Recognition of a DUF1579 domain-containing protein by a nanobody

A phenylalanine, set beside a proline in a loop bordered by β-strands, marked the site studied here. The target was a DUF1579 domain-containing protein from a Gemmatimonadota bacterium, and the binder was a nanobody of 116 residues.

Target sequence: MAKSTFRPGPPPKSWTRTYEASGENVKYTDSLVDADGKAEVSEWTGSYDGKDHPFAGSPDYDAQAVKASNPFRATFTLKKAGKVVGTGTRVLSRDGKVMTIRLKLTNAKGQTFNNIRVFEKR

Starting binder: EVQLVESGGGLVQAGGSLRLFCAASGFTVSKFDMAWLRQAPGKRREWVALIDKNGNTYYADSVKDRFTISRDNAKNTVSLQMNSLKPEDTAIYFCARLIFLLPSLWGQGTQVTVSS

Modelled complex:
Amino acid sequence: MAKSTFRPGPPPKSWTRTYEASGENVKYTDSLVDADGKAEVSEWTGSYDGKDHPFAGSPDYDAQAVKASNPFRATFTLKKAGKVVGTGTRVLSRDGKVMTIRLKLTNAKGQTFNNIRVFEKR
Amino acid sequence: EVQLVESGGGLVQAGGSLRLFCAASGFTVSKFDMAWLRQAPGKRREWVALIDKNGNTYYADSVKDRFTISRDNAKNTVSLQMNSLKPEDTAIYFCARLIFLLPSLWGQGTQVTVSS
Repeated sequence: MAKSTFRPGPPPKSWTRTYEASGENVKYTDSLVDADGKAEVSEWTGSYDGKDHPFAGSPDYDAQAVKASNPFRATFTLKKAGKVVGTGTRVLSRDGKVMTIRLKLTNAKGQTFNNIRVFEKR
Repeated sequence: EVQLVESGGGLVQAGGSLRLFCAASGFTVSKFDMAWLRQAPGKRREWVALIDKNGNTYYADSVKDRFTISRDNAKNTVSLQMNSLKPEDTAIYFCARLIFLLPSLWGQGTQVTVSS
């Protein structure tokens, strides 16, 4: 079973994402400490088949679908109660040590947020 | 039961060539991204050549223009042609099935040693 850990760039106090792959499934766990010092843990398990798989531990979304177009680029869709609330891309550097996530989220009031997150493999 | 078995490693003089083979069982190689990774003593395992399910090939800068990855769908194998070998290519070479560059399956590896 392969494992990788990514750490985000400079914004909140800490953010570590750990990946595991086995068979056709990928599992990742986010361990986040926000700017106020509060800890959050979320988890996703699924294959990169473009189908919805459950997302646990987030107040903002409960499902994610991921599809890889090539070994270095994947697109994803986030849903809450069947409604699309986010879309984005994940791009890996050629050496696999940096992952850049571009995310567009829409909250319940219809406001759209754009985020760029950069993880470095430790 | 899924399995990858590497073969073709050995000792070769610098400047020489070697061809590695990877036989897959329990799944169809053309439906997955497949790669060769290597691990030199004291170093982390790193990918060197990759062929995606559409047939596109990718190479690490250190082996570009010297190594060629190919796939034989009829034999369900992946191979790596290694030319102009250098002592720094000495490593254990692993065949792997990838999900978004993450190895989800790999074999036991085959040793390649390049003498000066």

All structures were computed, and every verdict on binding was a prediction drawn from them rather than a measurement. Residues were numbered sequentially along each chain, not by an antibody scheme. Each step mutated the incumbent, the best binder so far, and mutations were carried forward only where stated.

Step 1. D52Y, in CDR2, was predicted to be a strongly affinity-reducing change. The binder's Asp52 had rested against target Pro71, whereas the variant could not be placed reliably on the target. A bulky aromatic ring may have been hard to accommodate beside that loop.

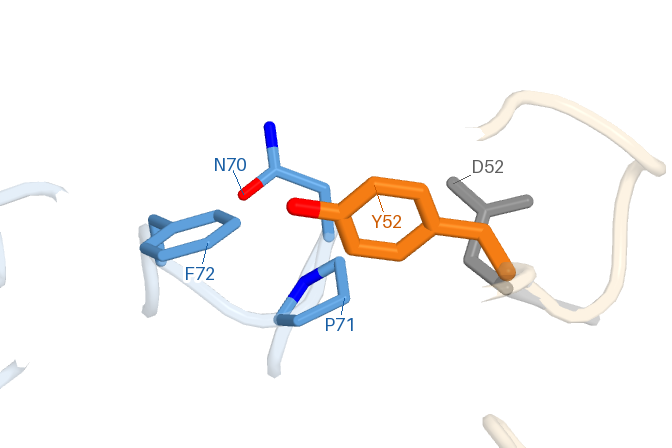
D52Y overlaid on the earlier pose near target Asn70, Pro71 and Phe72, with the old side chain gray, the new one orange and target residues blue. Throughout, dashed lines are the polar contacts of just the one model drawn; the text follows the consensus of the predictions, so the two can differ.

Step 2. The L101I variant, altered in CDR3, was predicted to bind less tightly than the incumbent. Isoleucine met target Phe72 and Leu92 just as leucine had. Elsewhere, binder Arg44 gained packing against target Arg122, and binder Phe32 left target Glu24. The local contacts did not explain the decline.

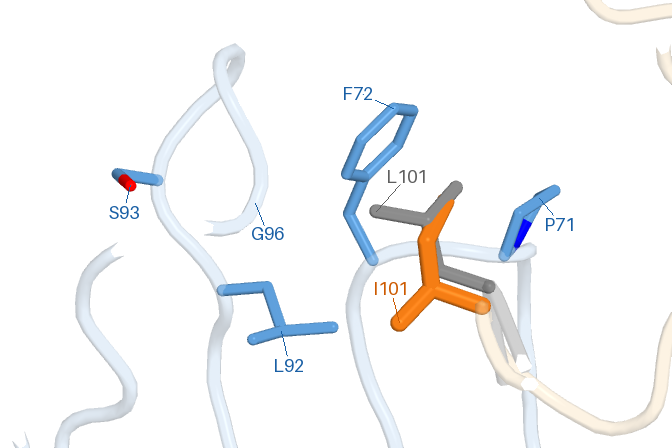
L101I beside target Pro71, Phe72 and Leu92.

Step 3. The F32V variant, altered in CDR1, engaged the target far less strongly in the prediction. The binder's Phe32 had leaned on target Glu24, and with valine no dependable complex emerged. The short, branched side chain perhaps lacked reach or disturbed its own loop.

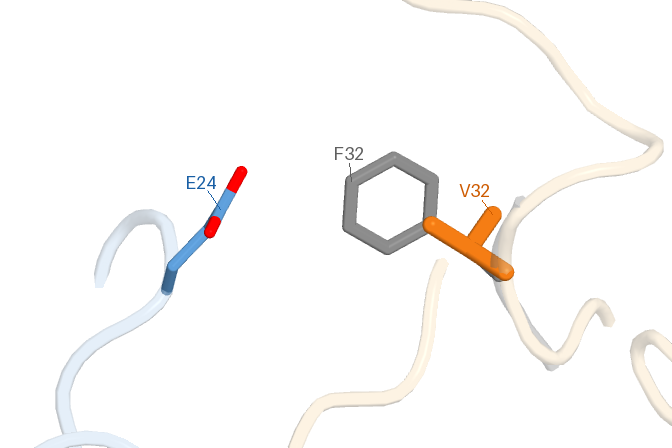
F32V overlaid on the earlier pose beside target Glu24.

Step 4. Once F32E and L50I were introduced, the predicted interaction strengthened, and this variant became the incumbent. In CDR2, Ile50 kept leucine's contact with target Pro71 and added Phe72. Binder Leu101 gained a backbone hydrogen bond to target Pro71, although binder Phe100 lost its contact with that proline and binder Ser104 its hydrogen bond to target Gly23. The new Glu32 lay near the like charge of target Glu24, ordinarily a liability. A closer fit around the proline loop was a plausible explanation, but neither mutation was tested alone.

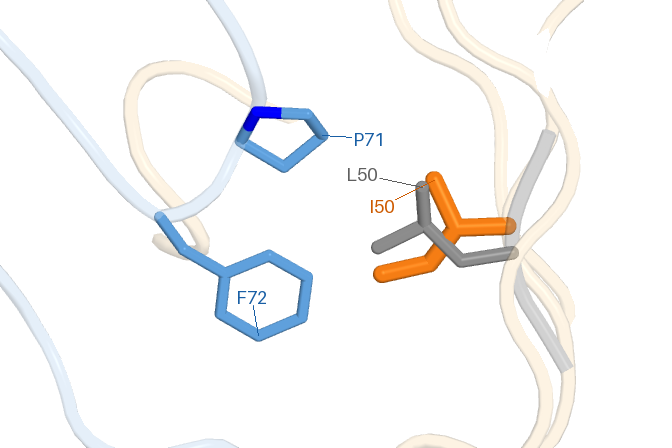
L50I beside target Pro71 and Phe72.

Step 5. Together, I50L and I99L severely compromised predicted affinity. Binder Ile50 had covered target Pro71 and Phe72, while Ile99, in CDR3, had touched target Glu24, Val26 and Tyr48. No reliable arrangement was found for the variant. Both exchanges preserved size and hydrophobicity, which suggested that the position of the branch mattered at one site or both.

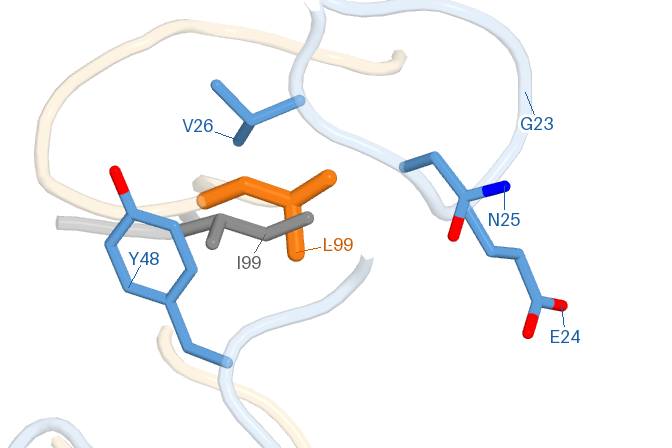
I99L near target Glu24, Val26 and Tyr48.

Step 6. The sequence containing F100W and L101D was predicted to bind much more loosely, and its placement was uncertain. Binder Phe100 had occupied a pocket lined by target Tyr48, Phe72, Arg73, Ala74, Arg90 and Leu92, with binder Leu101 alongside on Phe72 and Leu92. A carboxylate would be costly to bury against those two nonpolar residues, although the pair did not isolate that effect.

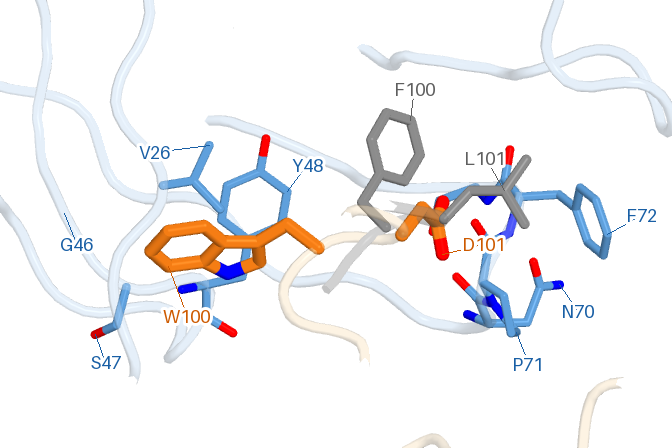
F100W and L101D overlaid on the earlier pose near target Tyr48, Pro71, Phe72 and Arg73.

Step 7. R97K, in CDR3, was predicted to be an affinity-enhancing change and was carried forward. Lysine retained arginine's hydrogen bond to the backbone of target Gly23 and added a salt bridge with target Glu24. Binder Ser104 also settled against Gly23 and hydrogen-bonded to its backbone. The compact ammonium group apparently suited this acidic turn better than the broad guanidinium had.

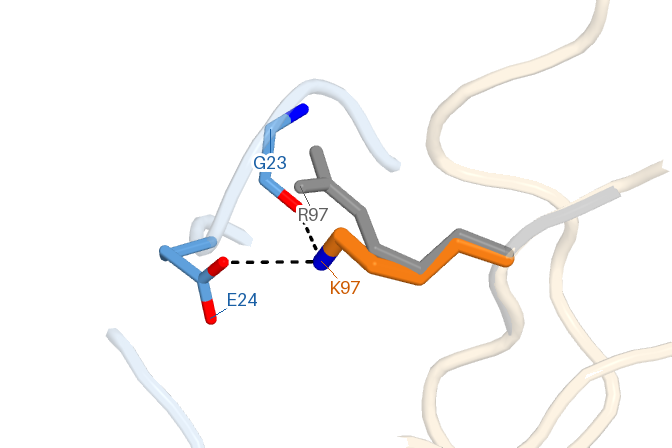
R97K beside target Gly23 and Glu24.

Step 8. The variant with Y58R and L102S was expected to bind far less tightly than the incumbent. Binder Tyr58, in CDR2, had lain against target Pro71 and Phe72, and Leu102, in CDR3, against target Tyr19, Ala21 and Val26. The variant had no trustworthy binding mode, possibly because charged and polar groups now faced two largely nonpolar patches.

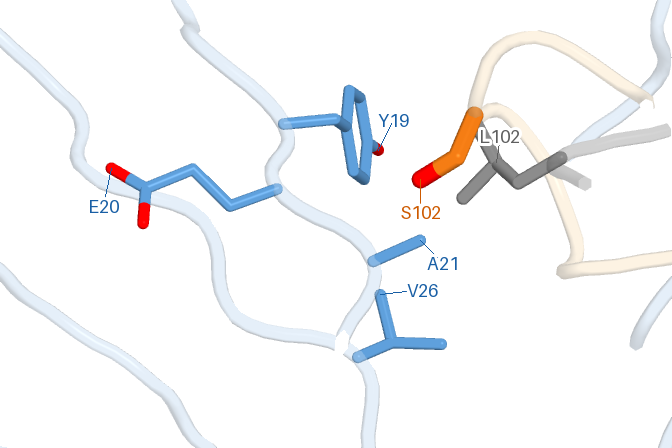
L102S near target Tyr19, Ala21 and Val26.

Step 9. The variant carrying F100G and L102Q engaged the target less strongly in the model. Glycine vacated the phenylalanine's pocket and only grazed target Tyr48 and Pro71, while glutamine kept target Tyr19 but lost Ala21 and Val26. Binder Ile99 gained target Asn25, but binder Leu101 lost its backbone hydrogen bond. Reduced hydrophobic burial was the likely cost.

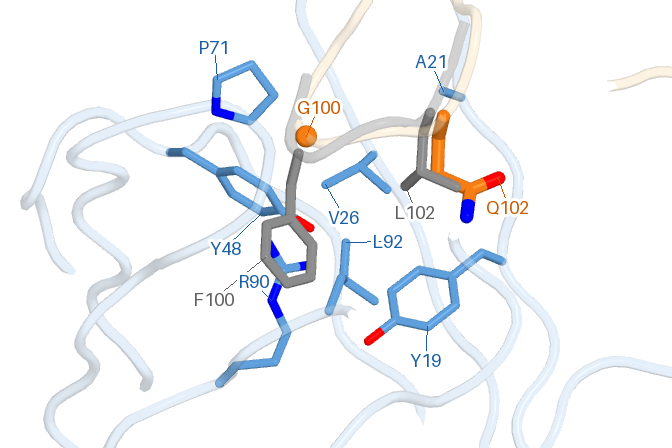
F100G and L102Q among target Tyr19, Ala21, Val26, Tyr48 and Leu92.

Step 10. With D33F and F100W in place, the predicted interaction strengthened, and both mutations passed into the incumbent. In CDR1, Asp33 had touched only target Pro71, whereas Phe33 also reached Ala68 and Asn70. Binder Trp100 kept the phenylalanine's pocket contacts, by now including target Met99, and extended to Tyr19 and Ala68. Both rings presumably buried more surface. Since tryptophan could be accommodated here, suspicion for step 6 fell on L101D.

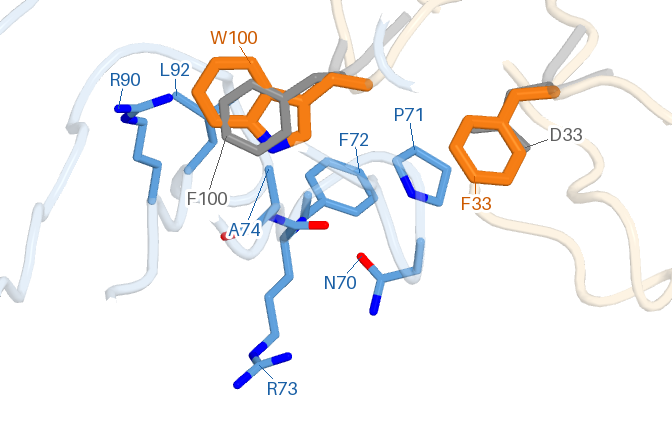
F100W and D33F near target Asn70, Pro71, Phe72, Ala74 and Leu92.

Step 11. The I99T mutation sharply compromised predicted affinity. Threonine still met target Val26 and Tyr48 but no longer Glu24 or Asn25. Binder Trp100 gained a hydrogen bond to the backbone of target Phe72, and binder Arg44 lost one to that of target Arg122. Threonine shared isoleucine's branching, so the loss probably reflected its smaller size and greater polarity.

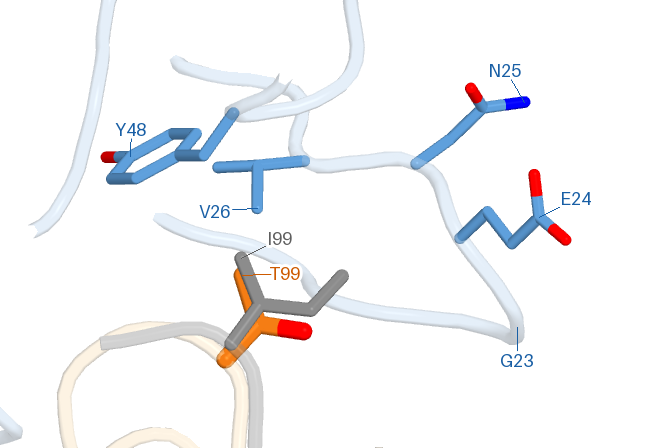
I99T near target Glu24, Asn25, Val26 and Tyr48.

Step 12. The sequence containing I50P and D52T bound much more loosely in the prediction. Both new residues still touched target Pro71, but binder position 50 lost target Phe72. Proline, lacking a backbone amide hydrogen, may also have distorted the binder's strand. The share due to threonine was unresolved.

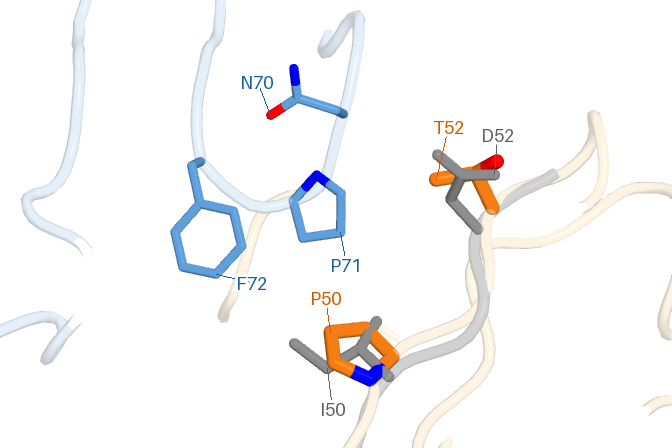
I50P and D52T beside target Asn70, Pro71 and Phe72.

Step 13. L102M with S104E, both in CDR3, was computed to be a strongly affinity-reducing combination, with no well-defined complex. Binder Leu102 had covered target Tyr19, Ala21 and Val26, and Ser104 had nestled against target Ala21, Ser22 and Gly23. Glutamate may have been too long and too acidic for that turn, while flexible methionine may have fitted less snugly than leucine.

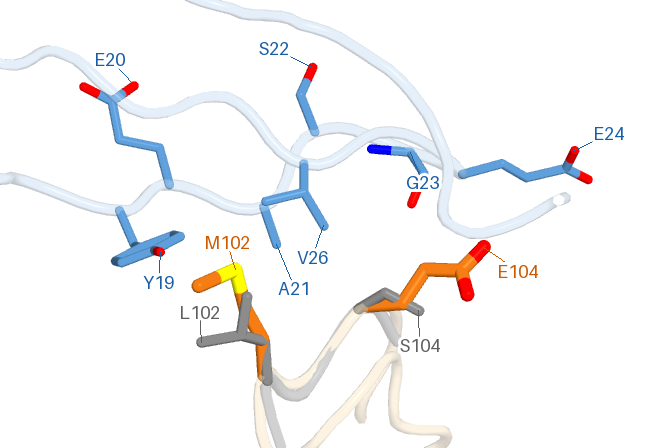
S104E and L102M near target Tyr19, Ala21, Ser22, Gly23 and Glu24.

Step 14. The W100F variant was predicted to bind far less tightly than the incumbent. Phenylalanine stayed in the pocket and touched target Pro71, but gave up Tyr19, Ala68 and Met99, and binder Asp52 lost Pro71. This reversion isolated tryptophan's contribution in the presence of binder Phe33, and implied that the larger ring filled the pocket better.

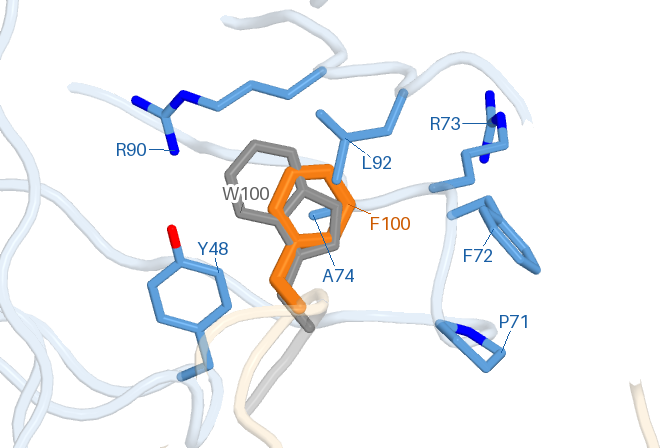
W100F among target Tyr48, Phe72, Ala74, Arg90 and Leu92.

Step 15. The variant bearing D52S and S104K was modelled as engaging the target far less strongly, and it could not be positioned with confidence. Binder Asp52 had touched target Pro71, and Ser104 had hydrogen-bonded to the backbone of target Gly23. Lysine, like glutamate earlier, may have been too long for position 104, though both had been accompanied by another mutation.

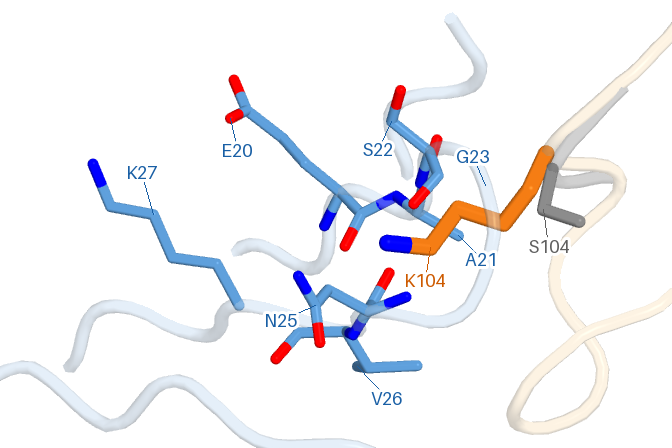
S104K overlaid on the earlier pose near target Ala21, Ser22 and Gly23.

Step 16. Once I99L and P103D were introduced, the predicted interaction weakened greatly, leaving no credible bound arrangement. Binder Ile99 had spanned target Glu24, Asn25, Val26 and Tyr48, and Pro103 had touched target Ala2. Losing the rigid proline may have loosened CDR3, but leucine could equally have been responsible.

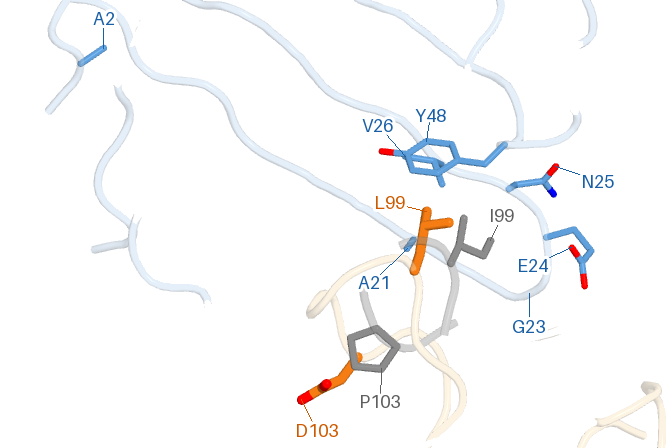
I99L and P103D near target Ala2, Glu24, Asn25, Val26 and Tyr48.

Step 17. F33Y and I99L together heavily compromised predicted affinity. Binder Tyr33 gained a hydrogen bond to the backbone of target Ala68 but lost Pro71, and binder Leu99 lost target Tyr48. Binder Asp52 and Trp100 also parted from target Pro71 and Ala68, respectively. The new bond evidently did not repay the lost packing. I99L had accompanied a large decline each time it appeared, though never by itself.

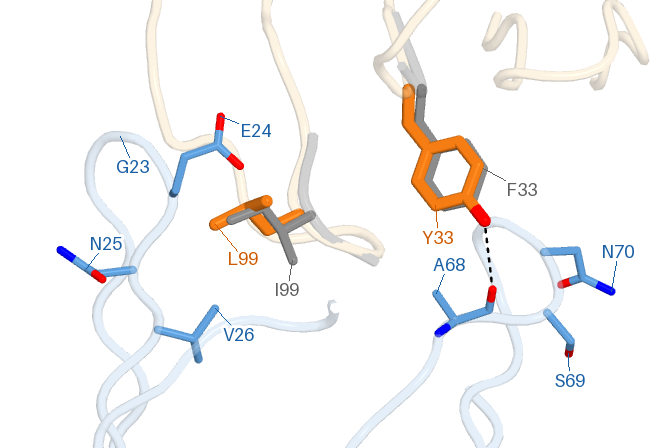
I99L and F33Y near target Glu24, Val26, Ala68 and Asn70.

Step 18. The sequence containing L101W was predicted to bind more loosely. Tryptophan kept target Phe72 and Leu92 and reached Gly96, but forfeited leucine's packing and backbone hydrogen bond with Pro71. Binder Trp100 picked up that proline, while binder Asp52 lost it and binder Ser104 lost packing against target Gly23. The extra bulk seemed to have shifted the loop.

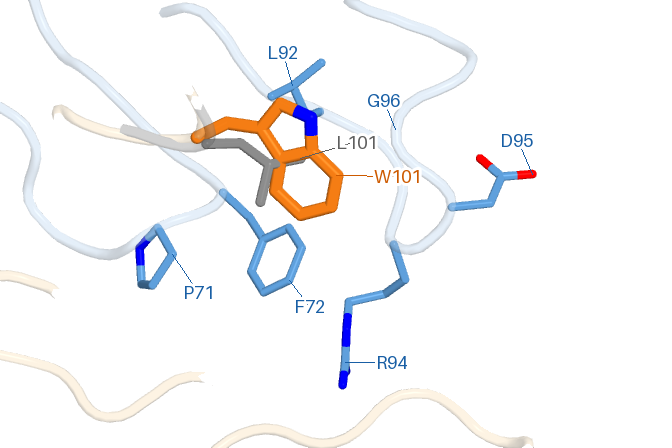
L101W near target Pro71, Phe72, Leu92 and Gly96.

Step 19. S104D was predicted to be a strongly affinity-reducing change. Aspartate still touched target Ala21 and Ser22 but lost serine's packing and hydrogen bonds with Gly23, and the salt bridge between binder Lys97 and target Glu24 disappeared. A carboxylate, unable to donate a hydrogen bond as the hydroxyl could, was probably ill suited to this acidic turn.

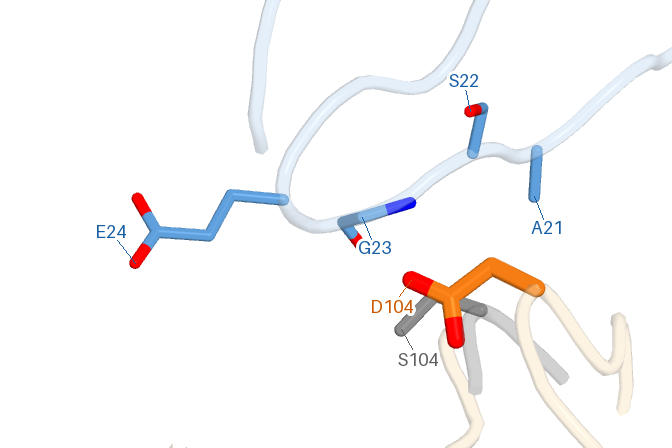
S104D beside target Ala21, Ser22, Gly23 and Glu24.

The best design overall was the incumbent from step 10. It carried F32E, D33F, L50I, R97K and F100W, had a confidently modelled interface, and was predicted to bind far better than the starting nanobody.

Final binder: EVQLVESGGGLVQAGGSLRLFCAASGFTVSKEFMAWLRQAPGKRREWVAIIDKNGNTYYADSVKDRFTISRDNAKNTVSLQMNSLKPEDTAIYFCAKLIWLLPSLWGQGTQVTVSS

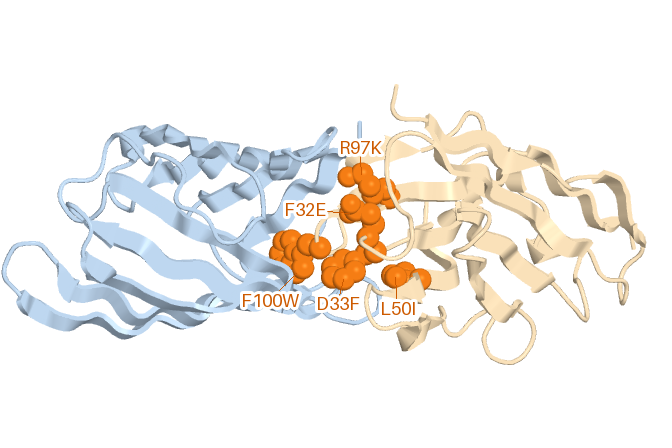
The final complex, with the target pale blue, the binder pale orange and the side chains that differ from the start as orange spheres.

The predictions favored a hydrophobic CDR3 at the center of the interface. Binder position 100 preferred tryptophan, filling the pocket formed by target Tyr19, Tyr48, Phe72, Ala74, Leu92 and their neighbors. Around it, the favored binder residues were isoleucine at 99 against target Val26 and Tyr48, leucine at 101 against Phe72 and Leu92, and leucine at 102 against Tyr19, Ala21 and Val26. Binder Phe33, Trp47, Ile50, Asp52 and Tyr58 enclosed the target's Pro71–Phe72 loop, although their individual contributions were mostly unresolved. At the target's Gly23–Glu24 turn, the models favored binder Lys97 for a salt bridge and a small hydrogen-bond donor, serine, at 104. Binder Glu32 was tolerated there without being shown to help.

The predictions argued against charged residues at binder position 104, smaller or polar residues in the hydrophobic stretch from 99 to 102, large rings at 52 or 101, and valine at 32. Even exchanges between leucine and isoleucine could not be assumed harmless, since the modelled site appeared to read shape as closely as hydrophobicity.